Swaps in an antibody Fv against TonB

The target was Protein TonB from Enterobacteriaceae.

Target sequence: MMKISRAFLFAGCCLISACTSQMKGVAPEQLVSTPPVYPYYALANHLDGEVKIRFDVGANGKVEKMWILTSEPQHLFDDAVISAVAKWRFESNKPYKGMTKTIRFKLNNAG

Starting Fv, numbered sequentially along each chain: VH: QVQLVQSGGGVVQPGRSLKLSCLASGYTIDDQFINWVKQRPGRGLEWIGRIIQVLDYPHYNQDFKDRFTISRDKSKNTLYLQMNSLRPEDTAVYYCARKKDNVFEDWGQGTLVTVSS VL: DIQMTQSPSTLSASVGDRVTITCKASENIYSGLSWYQQKPGKAPKLLIYGASNLVTGVPSRFSGSGSGTDFTLTISSLQPDDFATYYCGQDYNSLQTFGQGTKVEVK

Backbone model:
């Protein structure tokens, strides 16, 4: 919590990059949320799954880095998730590290 | 039509490093996985790892992760295999290969690496 | 990792023979298996995907069967062009693994 009147150094700068190191900024909104393509073998065999990821959004609104935190079944949906994440777009000029998301693969409720 | 053109092989001494290149020709491979595969003389195929061009998230066979690094240069539509601390058992033909629909449809021509004194 | 075991490692055959090569996965991969042919000095070539789907342009004497853990590549009548090494590979998940190969050679 920061008072605008006490923080003349920050009141004018809180919307500028100099303030970002002191406050956790608002995460960028996702503008393009391309759903993963269901892998053929999983679709054909009615296999459901879930992949939890962590990722970093760059200033250009694209994902720069990602990590798979958990994947069930192991490795089955990984490439589908990576391919989708590669196409995601977020608000520009709001870089943010350590975003998390859970992607669920369920037939009859998938995309 | 996709063509994967490989370069960067050669003869090197043990303990040295080598960087192999895989250039996609004919179109952009931004959203496709390119894989590296090793084949020792008279031996089978061994998957090294893969990366998608647009995202810096390579994934490796654990047998190679400590000495081999996969990277990319989007501006050149090129992927690399950096091989460090080379050993005689790394003598092999190295392929890059594009997976489409979960199968390896397109293969580079292979690059021979020979590790010997 | 899903281990893929091919047999036999080497097979001697004559033109006209029926050739059968087997591939066993260490766990259920459903139909996520491909077969590749490789000739000396060349990259592998995809023959069959999804266990039984023949790639366009591959001769109909090639066929694949199986599901789960046990898979078979069959050449119904071996031709001179078929002397090569054959590999299975699992496509079920992203940790790609291959069988060790089966060399089909002239008897």
């Amino acid at each position: 919590m920061m008072k605008i009147s006490r923080a003349f150094l920050f009141a004018g700068c809180c919307l500028i990059s100099a303030c970002t190191s002191q406050m956790k900024g608002v995460a960028p909104e996702q503008l393009v949320s391309t759903p993963p393509v269901y892998p053929y073998y999983a679709l054909a065999n009615h296999l459901d799954g879930e992949v939890k990821i962590r990722f970093d959004v760059g200033a250009n609104g694209k994902v720069e880095k990602m990590w798979i935190l958990t994947s069930e079944p192991q490795h089955l949906f990984d490439d589908a998730v990576i391919s989708a994440v590669a196409k995601w777009r977020f608000e520009s000029n709001k870089p943010y590290k350590g975003m998390t998301k859970t992607i669920r693969f369920k037939l009859n409720n998938a995309g | 039509q996709v063509q994967l053109v490989q370069s960067g092989g050669g003869v090197v001494q043990p303990g040295r490093s080598l960087k192999l290149s895989c250039l996609a020709s004919g179109y952009t491979i931004d959203d496709q996985f390119i894989n590296w595969v090793k084949q020792r003389p008279g031996r089978g195929l061994e998957w090294i790892g893969r990366i998608i061009q647009v995202l810096d998230y390579p994934h490796y066979n654990q047998d190679f992760k400590d000495r081999f690094t996969i990277s990319r240069d989007k501006s050149k539509n090129t992927l690399y295999l950096q091989m460090n601390s080379l050993r005689p058992e790394d003598t092999a033909v190295y392929y890059c290969a594009r997976k489409k629909d979960n199968v390896f449809e397109d293969w580079g021509q292979g690059t021979l690496v020979t590790v010997s004194s | 990792d899903i281990q893929m075991t091919q047999s036999p490692s080497t097979l001697s055959a004559s033109v006209g023979d029926r050739v059968t090569i087997t591939c066993k996965a260490s766990e259920n991969i459903y139909s996520g298996l491909s077969w590749y042919q490789q000739k000396p000095g060349k990259a592998p070539k995809l023959l069959i995907y999804g266990a039984s789907n023949l790639v366009t342009g591959v001769p109909s004497r090639f066929s694949g069967s199986g599901s789960g853990t046990d898979f078979t590549l069959t050449i119904s009548s071996l031709q001179p062009d078929d002397f090569a090494t054959y590999y299975c590979g699992q496509d079920y998940n992203s940790l790609q693994t291959f069988g060790q190969g089966t060399k089909v050679e002239v008897k």

None of these designs was made or assayed; all structures and binding outcomes were computed predictions.

Step 1 combined heavy-chain F33K with light-chain N93T and S94Q. With these in place, the binder was predicted to fall far short of the starting design, which remained the current lead. Heavy-chain Phe33 had rested against target Asp79 and Ile82, while light-chain Asn93 touched target His75 and light-chain Ser94 shared a backbone hydrogen bond with it. The variant could not be placed reliably on the target, so the loss could not be traced to any one swap.

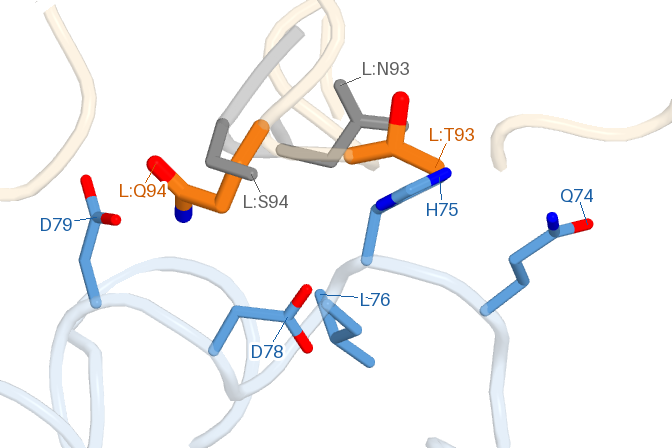
Light-chain S94Q and N93T, with old side chains in gray, new ones in orange, and target Gln74, His75, Leu76, Asp78 and Asp79 in blue. These views use one predicted model apiece and draw its polar contacts as dashes; the text follows the consensus of the predictions, so the two can differ.

In step 2, the binder bearing heavy-chain D56E and N102F and light-chain G32A was modelled to engage TonB about as tightly as the current lead. Heavy-chain Asn102 had only grazed target Pro39 and Tyr41, whereas phenylalanine lay against Pro39, Tyr40 and Ala80. The added methyl of light-chain Ala32 met target Tyr41, and heavy-chain Glu56 hardly reached target Glu64. The extra contact brought no evident benefit, and the swaps were dropped.

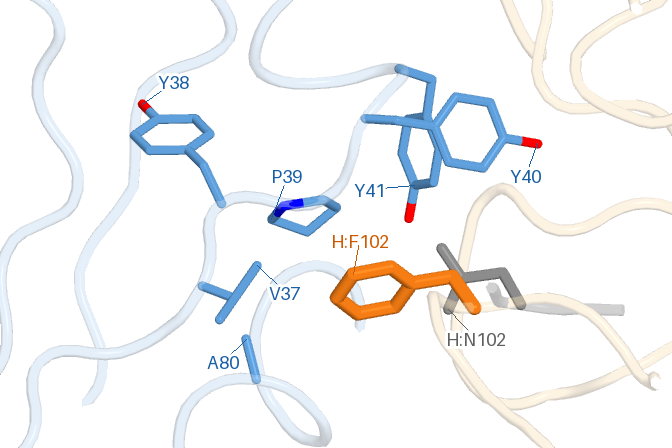
Heavy-chain N102F beside target Val37 through Tyr41 and Ala80.

Step 3 was heavy-chain R50W with light-chain G50F, and the computed call was far worse. Heavy-chain Arg50 had formed a salt bridge with target Asp79; tryptophan leaned on Ile82 instead. Light-chain Phe50 reached target Tyr40 and Tyr41, where glycine had made no lasting contact. Although heavy-chain Lys99 picked up a bridge to target Asp79, the missing arginine or the bulk of two new aromatics may have outweighed it. Neither swap was kept.

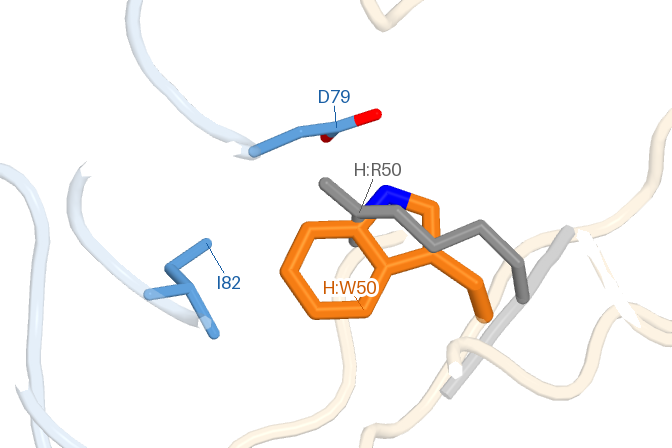
Heavy-chain R50W with target Asp79 and Ile82.

In step 4, heavy-chain D31L and F33W, placed in the current lead, shifted predicted binding unfavorably and were set aside. Leu31 touched target Ala86 and Lys87 but could not keep the salt bridge that Asp31 had made with that lysine. Trp33 retained the contacts with target Asp79 and Ile82 and added a hydrogen bond to Ser83. Either the lost charge pair or the larger ring could have been responsible.

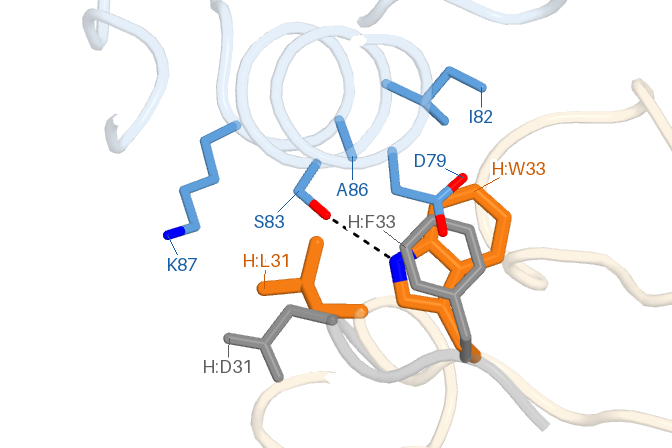
Heavy-chain F33W and D31L against target Asp79, Ile82, Ser83, Ala86 and Lys87.

Step 5, heavy-chain D31Y with N102F, was predicted to benefit binding, and this design became the current lead. Tyr31 also gave up the salt bridge, but it lay along target Ala86 and Lys87 and hydrogen-bonded to Arg89. Phe102 turned a glancing contact into packing against target Pro39 and Tyr40, whose rings suit an aromatic partner. Since N102F had been part of the neutral step 2, the tyrosine, offering both a flat face and a hydroxyl, was a plausible contributor, though neither swap was tried alone.

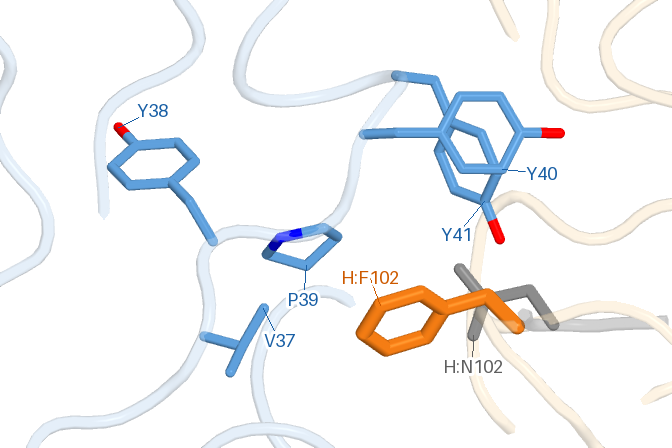
Heavy-chain N102F beside target Val37, Tyr38, Pro39, Tyr40 and Tyr41.

Step 6 brought heavy-chain F33L and D56E and light-chain G32A. With these in place, the modelled binder appeared to match the current lead, which was retained. Heavy-chain Leu33 held on to target Asp79 but lost Ile82. Heavy-chain Glu56 gained a backbone hydrogen bond to target Glu64 and contact with Lys65, and light-chain Ala32 met target Tyr41. Elsewhere in the heavy chain, Lys99 bridged to target Asp79 and Phe102 extended onto target Val37 and Tyr38. Gains and losses may have cancelled.

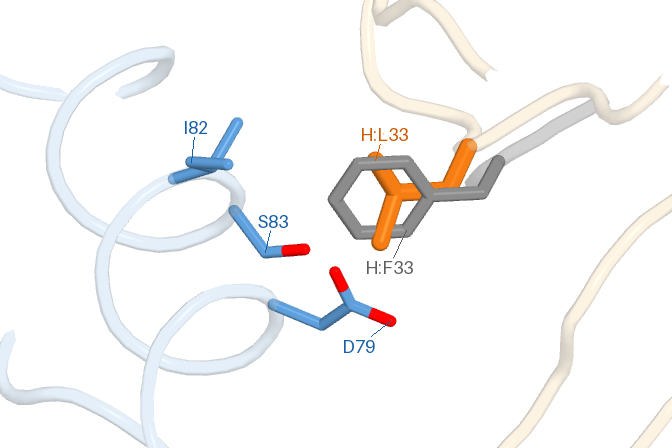
Heavy-chain F33L with target Asp79, Ile82 and Ser83.

In step 7, the binder bearing heavy-chain I52D and light-chain Y30F and S31K was expected to engage TonB far less tightly than the current lead, and was discarded. Heavy-chain Ile52 had sat on target Ile82 and Ser83, and light-chain Tyr30 on target Asn45 and Leu47, while light-chain Ser31 skimmed target Tyr41 and Asn45. No dependable bound structure emerged. A carboxylate beside the nonpolar target Ile82 would probably be costly, but the light-chain swaps could not be excluded.

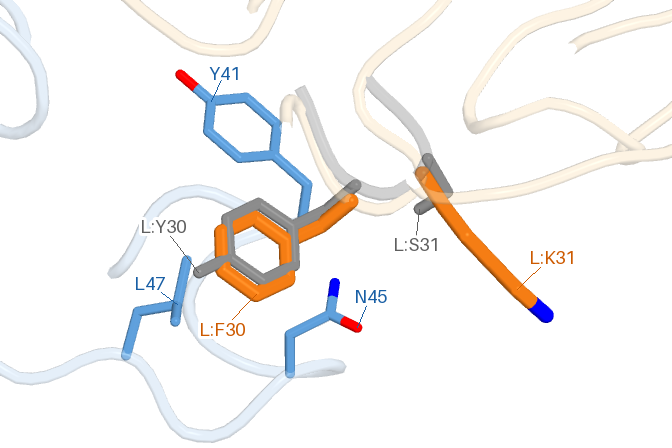
Light-chain Y30F and S31K near target Tyr41, Asn45 and Leu47.

Step 8 was heavy-chain R50H with light-chain G32A and N93I; the predicted call was worse, and the current lead stood. The shorter, mostly uncharged histidine scarcely reached target Asp79. Heavy-chain Lys99 bridged to that residue as in step 3, which suggested it might not substitute for the arginine. In the light chain, Ala32 met target Tyr41 and Ile93 stayed on target His75, but Ser94 lost its backbone hydrogen bond there, another possible cost.

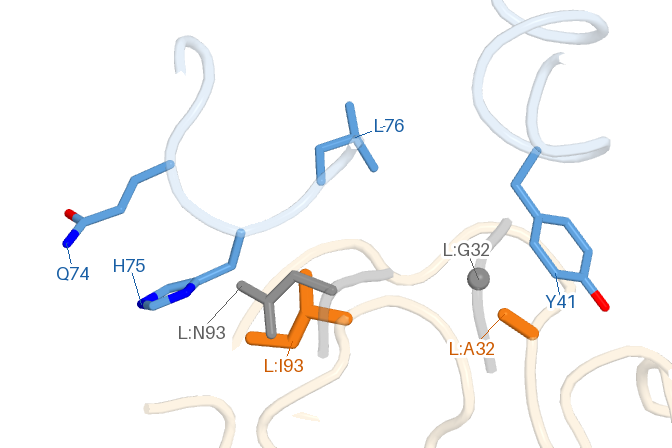
Light-chain N93I and G32A with target Tyr41, Gln74, His75 and Leu76.

In step 9, heavy-chain I52R, Y57D and D101G shifted computed binding sharply for the worse and were not kept. Tyr57 had covered target Met66, Trp67, Ile68 and Ile82 and hydrogen-bonded to the Ile68 backbone. Ile52 had shared target Ile82, while Asp101 only brushed target Tyr40. The variant had no trustworthy placement, so it remained an inference that two charged residues suited this hydrophobic patch poorly.

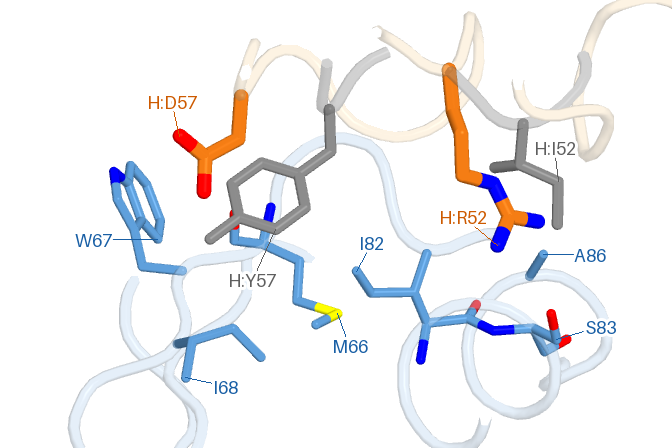
Heavy-chain Y57D and I52R among target Met66, Trp67, Ile68, Ile82, Ser83 and Ala86.

Step 10, heavy-chain F33L and I34L with light-chain G32A, was predicted to be roughly neutral, leaving the current lead unchanged. In the heavy chain, Leu33 again kept target Asp79 and released Ile82, Lys99 bridged to target Asp79, and Ile52 reached target Ala86. Position 34 stayed off the interface, and light-chain Ala32 touched target Tyr41. As in step 6, the smaller residue at heavy-chain position 33 seemed tolerated.

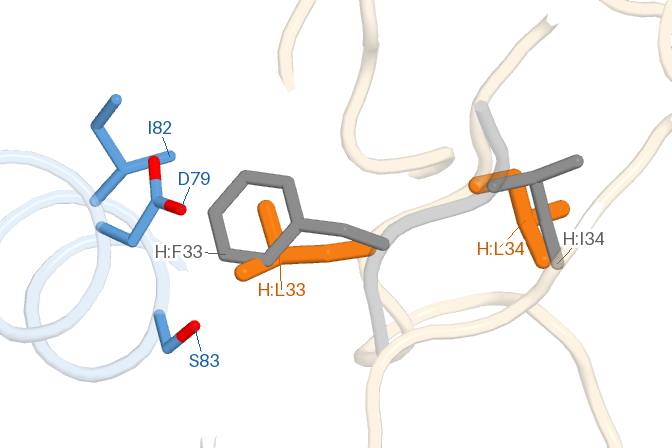
Heavy-chain F33L and I34L with target Asp79, Ile82 and Ser83.

Step 11 joined heavy-chain F33L and L55V to light-chain S31N. With these in place, the binder was predicted to outbind the current lead, and replaced it. Light-chain Asn31 rested on target Tyr41 and hydrogen-bonded to Asn45, both of which the shorter serine had only skimmed. Heavy-chain Val55 kept target Val63, Met66 and Ala86 and added Lys65, while neighboring heavy-chain Asp56 gained contact with that lysine and a backbone bond to target Glu64. Heavy-chain Leu33 and Lys99 behaved as before. F33L had twice been in neutral combinations, so the other swaps were likelier sources of the gain, though they were not separated.

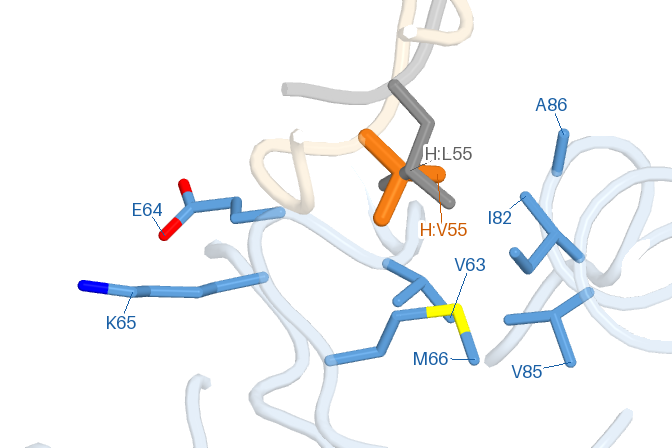
Heavy-chain L55V among target Val63 through Met66, Ile82, Val85 and Ala86.

In step 12, the binder bearing heavy-chain V54L and F102L and light-chain N93T was modelled to hold TonB much less tightly than the current lead, and was dropped. Heavy-chain Phe102 had by now spanned target Val37, Tyr38, Pro39, Tyr40 and Ala80; leucine reached only Pro39 and Tyr41. Heavy-chain Leu54 still met target Ala86, and light-chain Thr93 still met target His75. The lost aromatic surface was the most visible explanation, although N93T had also figured in step 1.

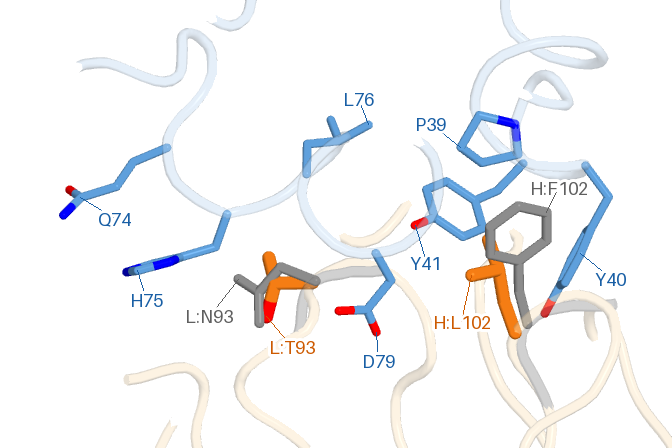
Heavy-chain F102L and light-chain N93T with target Pro39 through Tyr41, Gln74 through Leu76, and Asp79.

Step 13 was heavy-chain I52K and Y57V with light-chain Y30Q; the computed call was far worse, and none was carried forward. The swaps removed the heavy-chain isoleucine from target Ile82 and Ala86, the heavy-chain tyrosine from the patch around target Met66, and the light-chain tyrosine from target Asn45 and Leu47. The new complex was too uncertain to read. As in steps 7 and 9, a charge at heavy-chain position 52 accompanied a large loss, always alongside other changes.

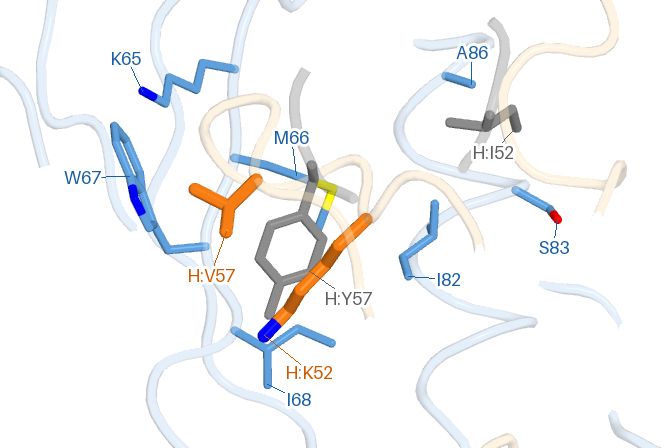
Heavy-chain Y57V and I52K, laid onto the earlier design's pose, with target Lys65 through Ile68, Ile82, Ser83 and Ala86.

In step 14, heavy-chain Y57W and light-chain V55Q, placed in the current lead, moved predicted binding strongly in the unfavorable direction and were discarded. Tryptophan left target Trp67, Ile68 and Ile82 for Val63 through Met66, Val85 and Ala86, and hydrogen-bonded to the Glu64 backbone. Heavy-chain Val54 lost target Ala86, and heavy-chain Val55 lost target Lys65 and Met66. Light-chain position 55 made no stable contact either way, so the larger ring had plausibly displaced its own loop neighbors.

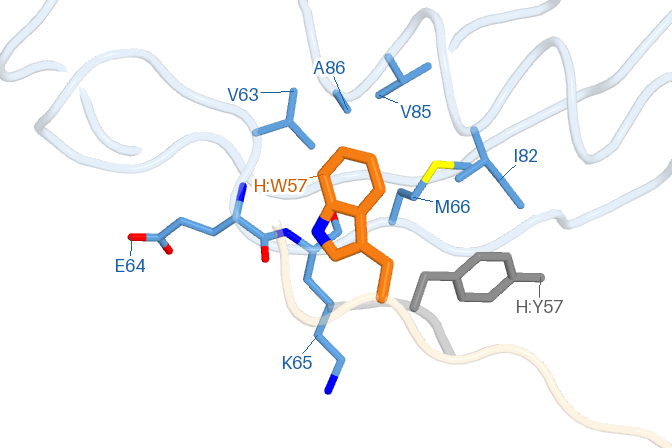
Heavy-chain Y57W against target Val63 through Met66, Val85 and Ala86.

Step 15, heavy-chain D56E, P58E and E105R, was expected to benefit binding, and the variant became the current lead. Glu56 kept the backbone bond to target Glu64, added one to Met66, and formed a salt bridge with Lys65, perhaps through its longer reach. Heavy-chain Tyr57 meanwhile lost target Trp67 and Ile68, including its hydrogen bond. Positions 58 and 105 had no lasting target contact before or after. Since D56E had appeared in the neutral steps 2 and 6 without that bridge, indirect help from these swaps or from the earlier heavy-chain L55V was possible.

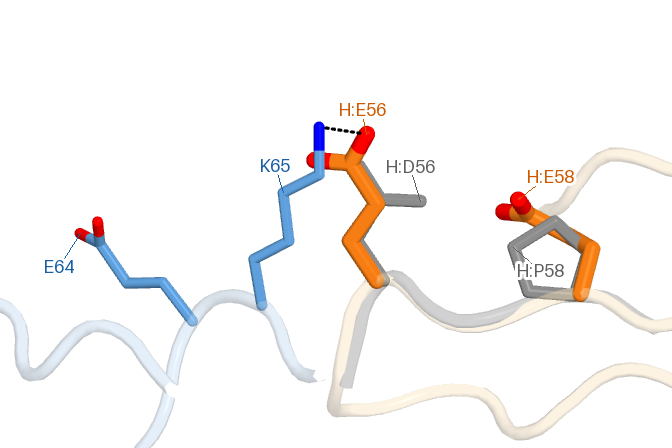
Heavy-chain D56E and P58E near target Glu64 and Lys65.

Step 16 paired heavy-chain T28N with light-chain G32A. With both in place, the binder appeared to match the current lead in predicted binding, and neither was kept. Heavy-chain position 28 remained off the interface. In the light chain, Gly32 had grazed target Tyr40 and Tyr41; alanine settled against target Tyr41 while light-chain Asn31 lost its packing there, possibly an even trade.

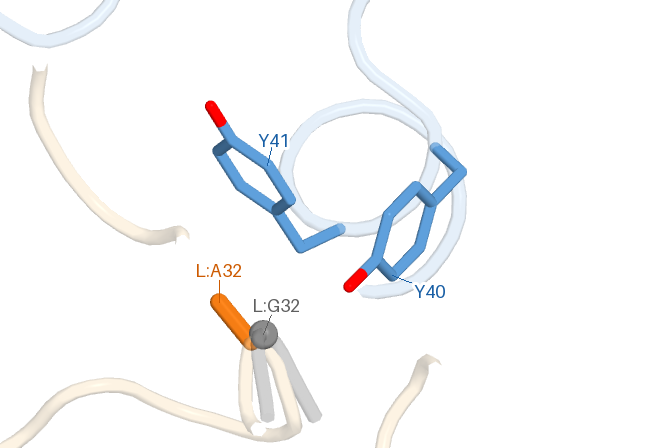
Light-chain G32A beside target Tyr40 and Tyr41.

The best design overall came from step 15 and carried heavy-chain D31Y, F33L, L55V, D56E, P58E, N102F and E105R with light-chain S31N. It was predicted to bind far better than the start, with a confidently modelled interface.

Final sequence: VH: QVQLVQSGGGVVQPGRSLKLSCLASGYTIDYQLINWVKQRPGRGLEWIGRIIQVVEYEHYNQDFKDRFTISRDKSKNTLYLQMNSLRPEDTAVYYCARKKDFVFRDWGQGTLVTVSS VL: DIQMTQSPSTLSASVGDRVTITCKASENIYNGLSWYQQKPGKAPKLLIYGASNLVTGVPSRFSGSGSGTDFTLTISSLQPDDFATYYCGQDYNSLQTFGQGTKVEVK

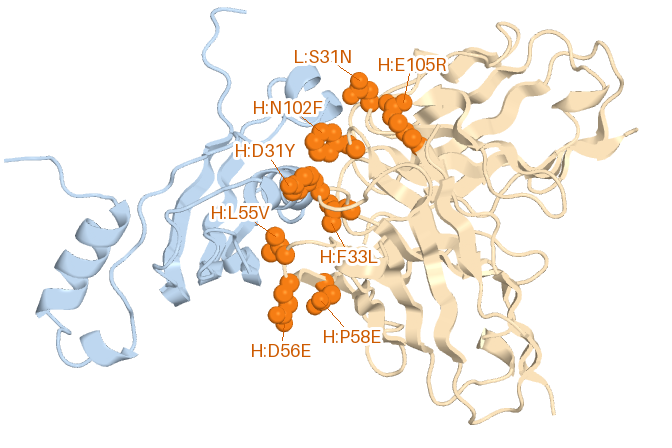
The whole final complex, with the target in pale blue, the binder in pale orange, and side chains that differ from the start as orange spheres.

Along the target helix from Asp79 to Lys87, the predictions favored heavy-chain Arg50 and Lys99 as positive partners for Asp79, with leucine or phenylalanine at position 33. They also favored aliphatic heavy-chain Ile52 and Val54 over target Ile82 and Ala86, and heavy-chain Tyr31 reaching target Arg89. At target Val63 through Met66, the preferred heavy-chain arrangement was a compact Val55, an acidic Glu56 facing the target's lysine, and Tyr57. Target Val37 through Tyr40 was best covered by an aromatic heavy-chain Phe102. In the light chain, Tyr30 and a polar Asn31 met target Asn45; Gly50, Asp91 and Tyr92 hydrogen-bonded to target Tyr40 or Tyr41; and Asn93 through Leu95 held target His75.

The predictions disfavored heavy-chain combinations that put charge at position 33 or 52, replaced Arg50 or Tyr57, or shrank Phe102, as well as those replacing light-chain Tyr30 or Asn93. Added contact alone, as with light-chain G32A, did not reliably help. Because every step carried several swaps, these preferences remained inferences from combinations.